Student: The target is 3-hydroxyacyl-ACP dehydratase from Campylobacterota, an enzyme of bacterial fatty acid synthesis, and the chain shown may be only one domain of it. The binder is a nanobody of 120 residues.
Target sequence: MIDGLYMILKHDLEEIIIKLTNESHPIFQAHFPNNPILPGFALIDIMAKILNDSIINIHHSKFITHCLPNDILVCKIKTEKKKRNMKIFKNEKKVSEIIYESK
Starting nanobody: QVQLVETGGGLVQAGGSLRLSCAASGNTSLIQSGGWFRQAPGKQRELVAAISGGGITDYADSVKGRFTISRDNTKGSVYLQMNSLKPEDTAVYYCAADVTLADGEYSIYWGRGTQVTVSS

A model of the two together, with the target as the first chain:
Amino acid sequence: MIDGLYMILKHDLEEIIIKLTNESHPIFQAHFPNNPILPGFALIDIMAKILNDSIINIHHSKFITHCLPNDILVCKIKTEKKKRNMKIFKNEKKVSEIIYESK
Amino acid sequence: QVQLVETGGGLVQAGGSLRLSCAASGNTSLIQSGGWFRQAPGKQRELVAAISGGGITDYADSVKGRFTISRDNTKGSVYLQMNSLKPEDTAVYYCAADVTLADGEYSIYWGRGTQVTVSS
């Protein structure tokens, strides 16, 4: 499913940068002409796997705009105990905020 | 207060079928995209099926041809039909969904899971 969907450009304790693959990946196949979109649950799955987290609860999630093929996404992460607060940026503009709890 | 609730799990013999359902509680209406994850003990979570807002589906290679994801646009429900089940399909199955709010923003919800056990 998400194999080959992204490439990690940077990964440290407070920041992850990924590049999404092109529109030919099956997960981007939407009915909207010229607007293939990454589902938000897929983005959460990507970040949790990079962080090696087992999600038990999503406390908050908001998407201001959609994530598209070839996007470079900057995820800025703050961790409080078992919670990850992630702010995700495209072109220096915030596109999402996600707060989840893991084991 | 939206929660996704999975139903339809259980014990089934190899070769059998199950149909999982995922519904939002609390009168929430609009699942835009849906996905089913599974996690076997000691293994990482695997996204096995996804359906977009436009109805495009995708599957993990391990379930292609056996599993079918669908949704009911009027109820906002997501389903997973699982046919030709194998013991290696044994896992807790979780529903995840993108839900669109009235102002065009959307949130992601994650279910509590339902156990599927396939005996040989």
């Amino acid at each position: 499913m998400i194999d080959g969907l992204y490439m990690i450009l940077k990964h440290d304790l407070e920041e992850i940068i990924i590049k999404l693959t092109n529109e030919s990946h099956p997960i981007f196949q939407a009915h909207f002409p010229n607007n293939p979109i990454l589902p938000g649950f897929a983005l959460i799955d990507i970040m949790a796997k990079i962080l090696n987290d087992s999600i038990i609860n999503i406390h908050h999630s908001k998407f201001i705009t959609h994530c598209l093929p070839n996007d470079i996404l900057v995820c800025k992460i703050k961790t409080e105990k078992k919670k990850r607060n992630m702010k995700i940026f495209k072109n220096e503009k915030k596109v999402s905020e996600i707060i989840y709890e893991s084991k | 207060q939206v929660q996704l609730v999975e139903t339809g799990g259980g014990l089934v013999q190899a070769g059998g079928s199950l149909r999982l359902s995922c519904a939002a509680s609390g009168n929430t209406s609009l699942i835009q995209s849906g996905g089913w994850f599974r996690q076997a003990p000691g293994k990482q979570r695997e996204l096995v099926a996804a359906i977009s807002g436009g109805g495009i589906t995708d599957y993990a290679d391990s379930v292609k041809g056996r599993f079918t994801i669908s949704r009911d646009n009027t109820k906002g429900s997501v389903y997973l039909q699982m046919n030709s089940l194998k013991p290696e399909d044994t896992a807790v199955y979780y529903c995840a969904a993108d839900v669109t709010l009235a102002d065009g923003e959307y949130s992601i919800y994650w279910g509590r899971g339902t156990q599927v056990t396939v005996s040989s």
What does the site look like?

Tutor: It is mostly greasy, with a few polar features. The target's F41, on a helix, sits at the centre, near the helix residues G40, I44 and D45. Beside them runs a strand with I58, S61, K62 and F63, and loops add M1, P39, I64 and H66. In the starting model, the binder's CDR3 covers much of this. Its D98 side chain hydrogen-bonds to the backbone of G40 and F41, E105 forms a salt bridge with K62, and Y106 and I108 pack against the greasy surface. Residues are numbered sequentially along each chain, not by an antibody scheme. Everything here, structures and outcomes alike, is computed; nobody has measured whether any of these designs binds.

Student: The first step is a single replacement in CDR3, G104->T. What happens?

Tutor: It brings a large predicted gain, so T104 joins the working design. G104 has no steady contact with the target, whereas T104's side chain hydrogen-bonds to the backbone of the target's I64. Nearby, the binder's E105 now packs against I64 and W110 against I44, while I56 in CDR2 loses Q29. A likely reason is that threonine offers a polar group where glycine has no side chain to offer.

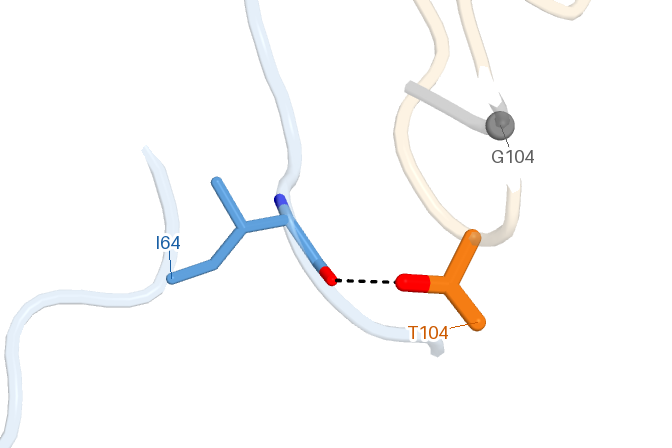
Close-up of G104->T beside the target's I64, with the old side chain in gray, the new one in orange and the target in blue. Dashes in these pictures mark polar contacts in a single prediction; the text follows the consensus of the predictions, so the two can differ.

Student: Next, two CDR3 replacements together: T104->I and Y106->D. How does the pair fare?

Tutor: A large predicted loss, and the working design keeps T104 and Y106. Before the change, T104 bonds to I64's backbone, and Y106 packs on the target's F63 and H66 while pairing backbone to backbone with F63. Afterwards the model settles on no reliable arrangement, so no new contacts can be read. Isoleucine cannot make a side-chain hydrogen bond, and aspartate puts charge where an aromatic ring was; either could plausibly hurt, and this step cannot separate them.

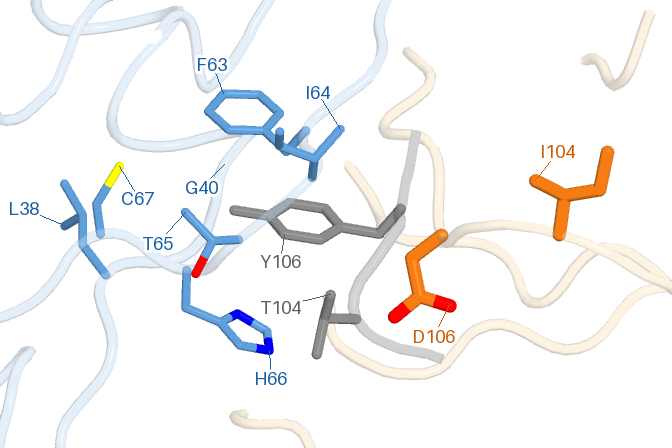
Close-up of T104->I and Y106->D, the variant laid onto the earlier design's pose, with the target's L38, G40, F63, I64, T65, H66 and C67.

Student: Now Y106->F comes with I108->V, both in CDR3. Better or worse?

Tutor: Here the model shows a clear predicted gain, and both replacements are carried forward. F106 keeps Y106's contacts with F63 and H66, including the backbone pairing with F63, and adds packing on G40. V108 still packs on G40, F41, I44 and F63 and keeps its backbone hydrogen bond to S61, losing only its packing on S61. S33 in CDR1 also loses P39. Perhaps this greasy patch has little need of the tyrosine hydroxyl, but the two changes share the credit.

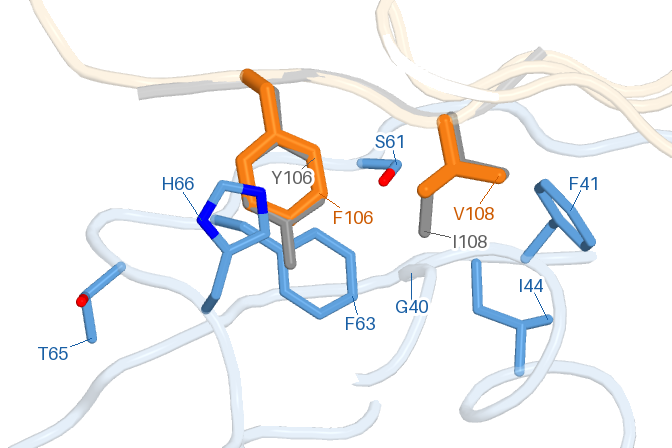
Close-up of Y106->F and I108->V with the target's G40, F41, I44, S61, F63, T65 and H66.

Student: The next step pairs S52->Y in CDR2 with A96->P at the start of CDR3. What does the model say?

Tutor: It gives a large predicted loss, so S52 and A96 stay. Oddly, the contacts look no poorer. S52 touches only the target's H31, while Y52 reaches A30, H31 and F32. P96 packs on F41 just as A96 does, and the framework residue Q39 gains S54. Nothing in these contacts explains the drop.

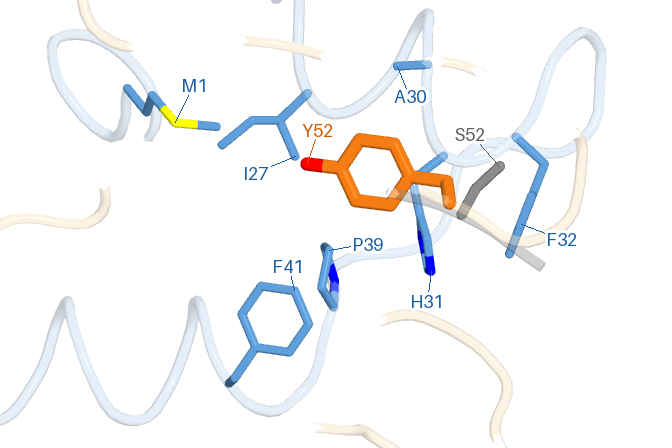
Close-up of S52->Y with the target's M1, I27, A30, H31, F32, P39 and F41.

Student: And I56->S in CDR2 together with D98->S in CDR3?

Tutor: Another large predicted loss; neither is kept. I56 packs on the target's A30. D98 does more, packing on P39, G40 and F41 while its side chain hydrogen-bonds to the backbone of G40 and F41. With both serines in place, no dependable pose emerges. Serine is shorter than aspartate and uncharged, so it may not replace those bonds, though the step does not isolate position 98.

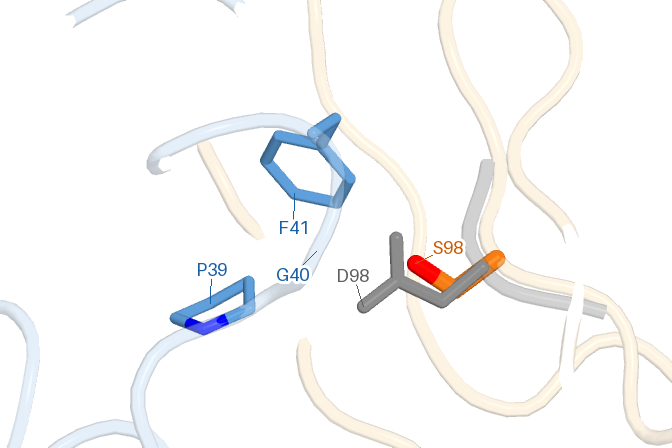
Close-up of D98->S with the target's P39, G40 and F41.

Student: What about D58->K in CDR2 with F106->D in CDR3?

Tutor: The predicted loss is large, and the working design is unchanged. D58 packs on the target's M1, and F106 lies against G40, F63 and H66. The variant gives no trustworthy pose to compare. One replacement reverses a charge and the other swaps a ring for a charged group; the second seems a poor match for F63, but the pair leaves the blame open.

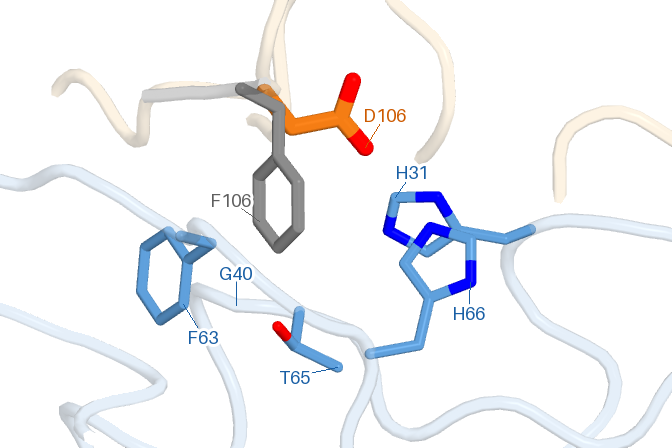
Close-up of F106->D with the target's H31, G40, F63, T65 and H66.

Student: Then S52->G in CDR2 alongside D98->L in CDR3?

Tutor: That pair also takes a large predicted loss and is dropped. S52's contact is with the target's H31, and glycine has no side chain to make it. D98 holds the backbone of G40 and F41, and leucine's side chain cannot hydrogen-bond at all. That missing polar anchor is a reasonable suspect, but the modelled complex is too uncertain to show what each change does.

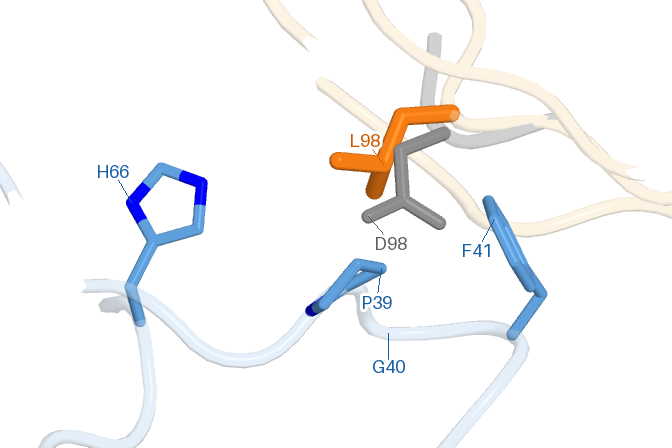
Close-up of D98->L, the variant laid onto the earlier design's pose, with the target's P39, G40, F41 and H66.

Student: A single replacement now, G34->M in CDR1. Does it matter?

Tutor: There is no real predicted change, so G34 stays. Both G34 and M34 make only marginal contact with the target's F41. The differences lie elsewhere. The binder's R45 loses its salt bridge with the target's D45 and its backbone bond to K49, and D98 loses its packing on G40. In exchange, the side chains of Q39 and Q44 bond to the backbone of I55 and A48, and Q44 packs on N52. The gains and losses may roughly cancel.

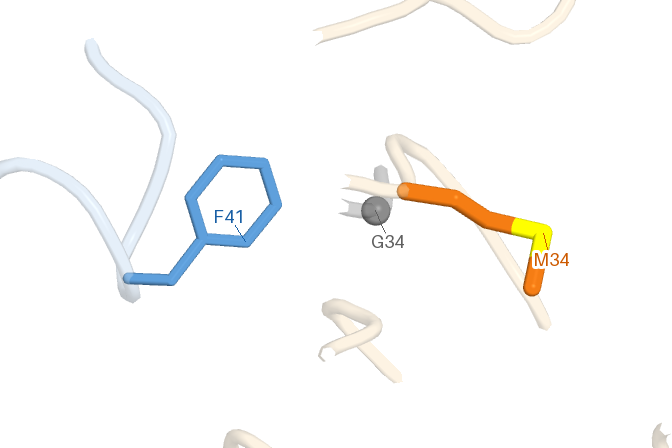
Close-up of G34->M with the target's F41.

Student: D98->L again, this time with E105->D, also in CDR3?

Tutor: The result is a large predicted loss, and D98 and E105 remain. E105 forms the salt bridge with the target's K62 and packs on I64. Aspartate keeps the charge but is shorter, so it may reach K62 less well. Leucine again removes D98's hydrogen bonds to G40 and F41. No reliable pose survives, and the two effects cannot be told apart.

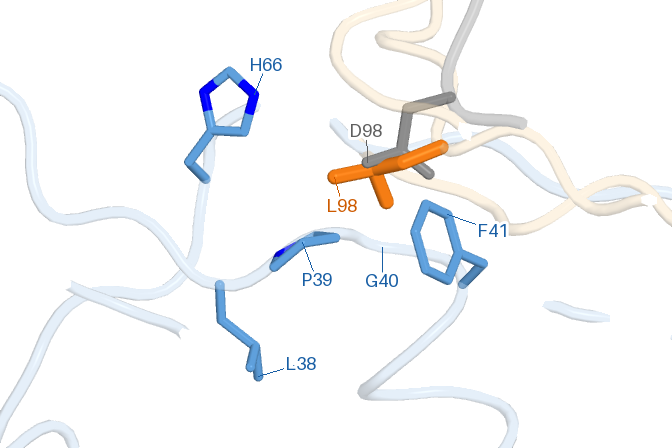
Close-up of D98->L, the variant laid onto the earlier design's pose, with the target's L38, P39, G40, F41 and H66.

Student: How about G35->R in CDR1 with D98->N in CDR3?

Tutor: Once more the predicted loss is large, and nothing is carried forward. G35 just grazes the target's F41, so arginine brings both bulk and charge to a tight, greasy spot. N98 stays polar but lacks the charge of D98. The model finds no settled arrangement; crowding by R35 is one possible cause, a weaker hold at 98 another.

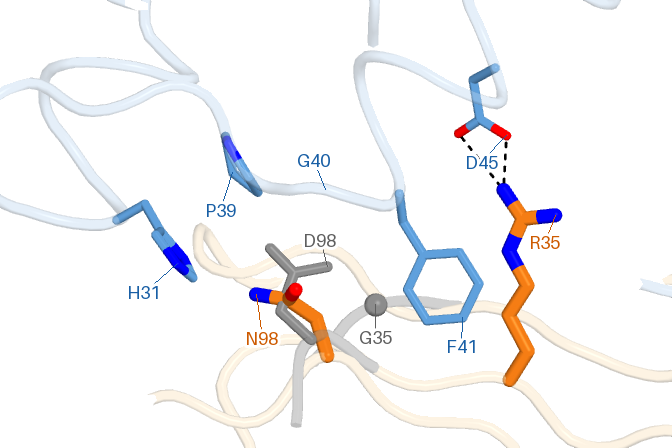
Close-up of G35->R and D98->N with the target's H31, P39, G40, F41 and D45.

Student: Next are E105->Q and V108->F, both in CDR3. What follows?

Tutor: A large predicted loss follows, so E105 and V108 stay. Glutamine is close to glutamate in size but uncharged, so it cannot form the salt bridge with the target's K62. Phenylalanine is far bulkier than the valine that packs among G40, F41, I44 and F63. Either could upset the fit, and with no confident model of the variant, the step does not say which.

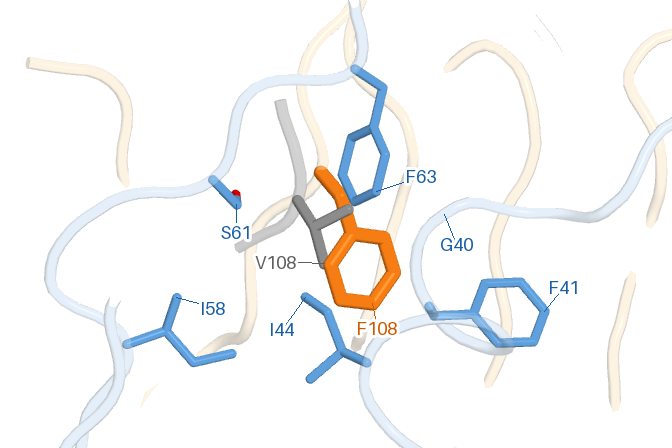
Close-up of V108->F with the target's G40, F41, I44, I58, S61 and F63.

Student: And A96->D with F106->Q?

Tutor: The model predicts a large loss, and both are rejected. A96 packs on the target's F41, and F106 on G40, F63 and H66. Both replacements put polar groups against greasy or aromatic neighbours, which probably suits them badly. The pose is again unreliable, and the effects stay entangled.

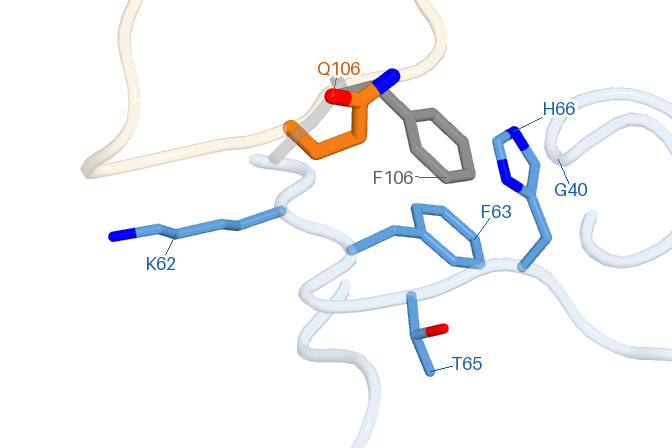
Close-up of F106->Q, the variant laid onto the earlier design's pose, with the target's G40, K62, F63, T65 and H66.

Student: G35->K in CDR1 and S52->R in CDR2 would add two positive charges. Does the target's D45 welcome them?

Tutor: It does pair with them, yet the step is a large predicted loss and the working design stands. K35 packs on F41 and forms a salt bridge with D45; R52 forms one with D45 too. But the whole nanobody sits differently on the target. New salt bridges apparently do not make up for losing the earlier arrangement.

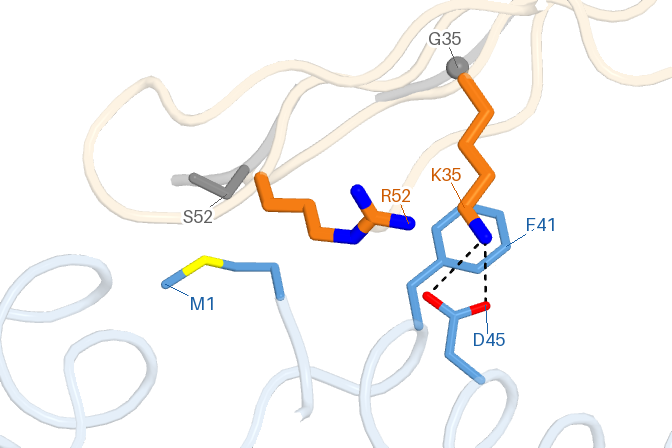
Close-up of G35->K and S52->R, the old binder laid onto the new pose, with the target's M1, F41 and D45.

Student: Now F106->D on its own?

Tutor: Alone, it still causes a large predicted loss, so F106 stays. This time there are contacts to compare. The backbone pairing with the target's F63 survives, but the packing on G40, F63 and H66 is gone. The aromatic side chain therefore seems to matter beyond the backbone bond. It also shows that F106->D is enough to sink a design without D58->K beside it.

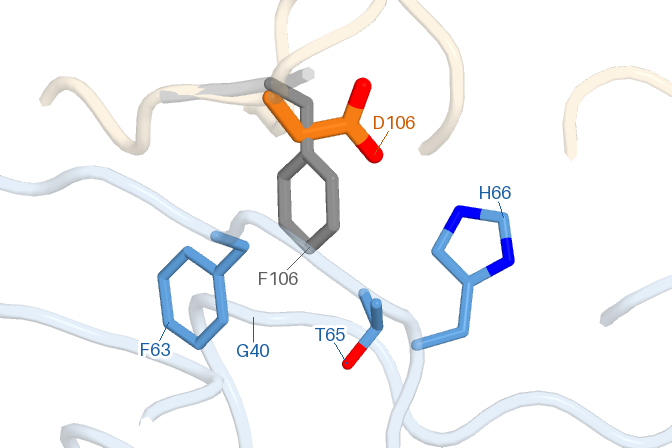
Close-up of F106->D with the target's G40, F63, T65 and H66.

Student: What of A50->W in CDR2 with D98->F in CDR3?

Tutor: This is a large predicted loss, and neither is adopted. A50 lightly touches the target's M1 and F41, where tryptophan is much larger. F98, like L98, has no side-chain hydrogen bond to give G40 and F41. Bulk at one position and lost polarity at the other are both plausible causes, and no firm pose helps choose.

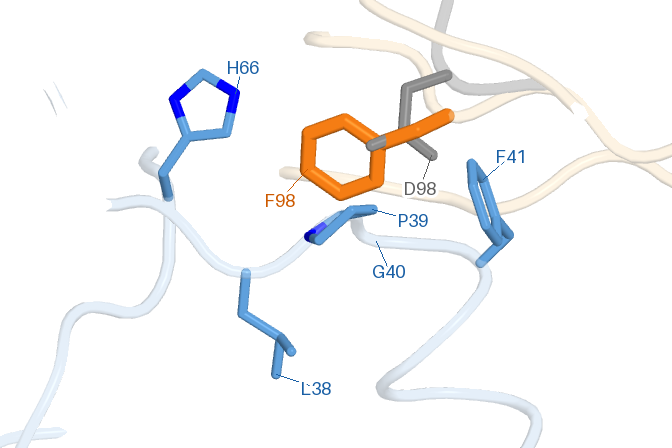
Close-up of D98->F, the variant laid onto the earlier design's pose, with the target's L38, P39, G40, F41 and H66.

Student: Then I56->G in CDR2 with T100->Y in CDR3?

Tutor: A clear predicted gain, and both enter the working design. The direct contacts don't show why. I56 gives up its packing on the target's A30, and G56 only skims P26, I27 and Q29. Position 100 has no steady contact before or after. Elsewhere, S33 regains P39, L47 picks up A42, and S52's side chain bonds to I27's backbone, while R45 loses its backbone bond to K49 and D98 its packing on G40. Perhaps the smaller residue lets CDR2 settle closer, but the credit is shared.

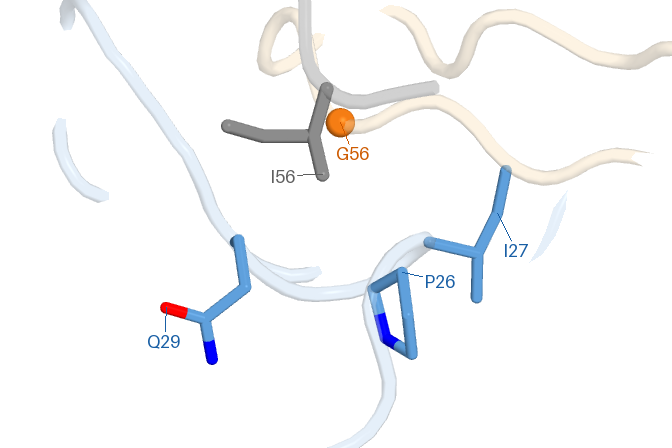
Close-up of I56->G, the old binder laid onto the new pose, with the target's P26, I27 and Q29.

Student: S33->W in CDR1 is a big jump in size. What does it do?

Tutor: The model sees no meaningful change, so S33 stays. W33 spreads over the target's A30, H31, I37, P39 and F41, where S33 packs only on P39. Meanwhile S52 swaps its contacts with I27 for A30 and H31, L47 loses A42, and D58's side chain gains a bond to I27's backbone. The added aromatic surface may simply be offset by that reshuffling.

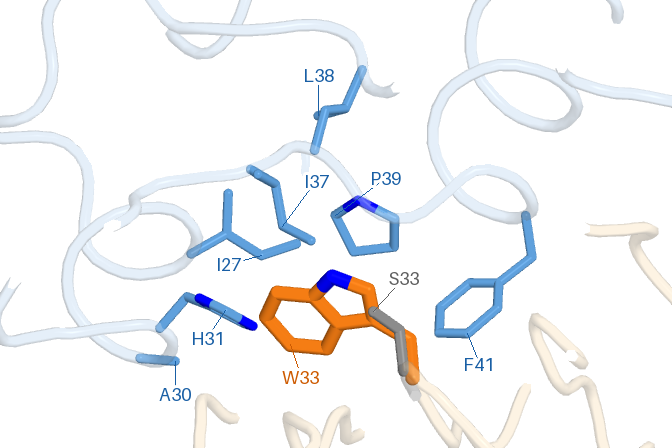
Close-up of S33->W with the target's I27, A30, H31, I37, L38, P39 and F41.

Student: And G35->I, alone, in CDR1?

Tutor: It costs the design heavily: a large predicted loss, with G35 retained. I35 does pack on the target's F41, more than G35 manages. But F37 loses both F41 and D45, and L47 loses F41. The added bulk probably pushes these framework neighbours off the helix.

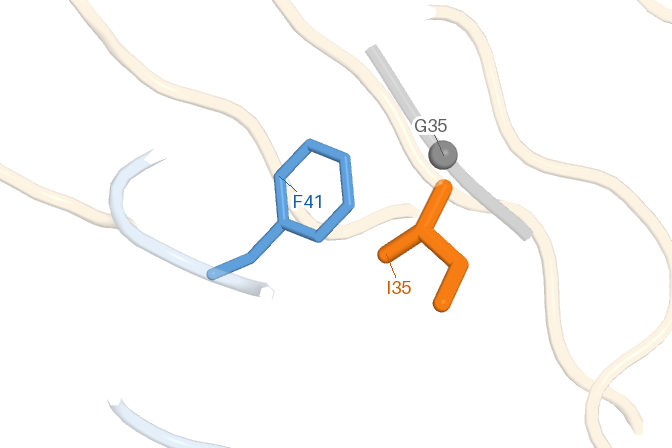
Close-up of G35->I with the target's F41.

Student: Which design stands at the end?

Tutor: The one carrying T104, F106, V108, G56 and Y100, a large predicted gain over the start.
Final nanobody: QVQLVETGGGLVQAGGSLRLSCAASGNTSLIQSGGWFRQAPGKQRELVAAISGGGGTDYADSVKGRFTISRDNTKGSVYLQMNSLKPEDTAVYYCAADVYLADTEFSVYWGRGTQVTVSS

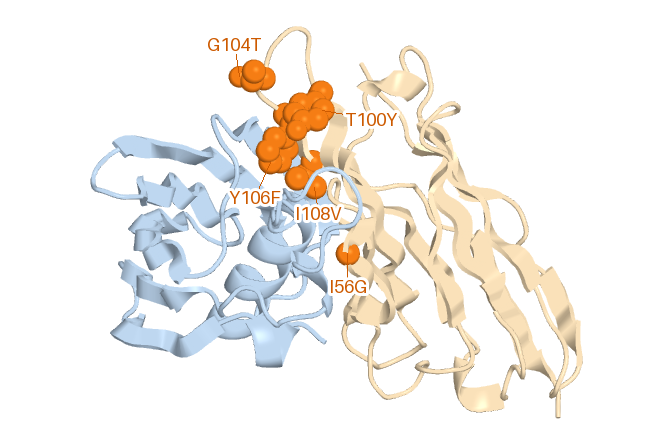
The whole final complex, target in pale blue and binder in pale orange, with the side chains that differ from the start as orange spheres.

Student: So what does this target want from a binder?

Tutor: The predictions favor a CDR3 that is greasy in the middle and polar at chosen points. Position 106 wants an aromatic ring against the target's F63 and H66: tyrosine and phenylalanine both serve, and aspartate fails even alone. Position 108 suits a mid-sized aliphatic residue, isoleucine or valine; phenylalanine fails there, though only alongside E105->Q. Threonine at 104, bonding to I64's backbone, is the one gain traced to a single replacement.

Student: And the charged positions?

Tutor: Keep aspartate at 98, for the backbone of G40 and F41, and glutamate at 105, for K62. Serine, leucine, asparagine and phenylalanine at 98 all come with large predicted losses, as do aspartate and glutamine at 105, but always with a partner, so the case is strong for 98 and suggestive for 105.

Student: What should be avoided?

Tutor: Bulk where the nanobody sits close to F41. Glycine at 35 is favored, since isoleucine alone is costly there, and small residues at 50 and 96 look sensible, though their replacements are tested only in pairs. The same doubt covers serine at 52. Extra charges aimed at D45 are no shortcut: they come with a different pose and a large predicted loss. Positions 33 and 34 are more forgiving, as tryptophan and methionine there change little. At 56, losing isoleucine's contact is tolerable when tyrosine comes in at 100. More contact is not automatically better; what the predictions reward is keeping the central fit around F41 intact.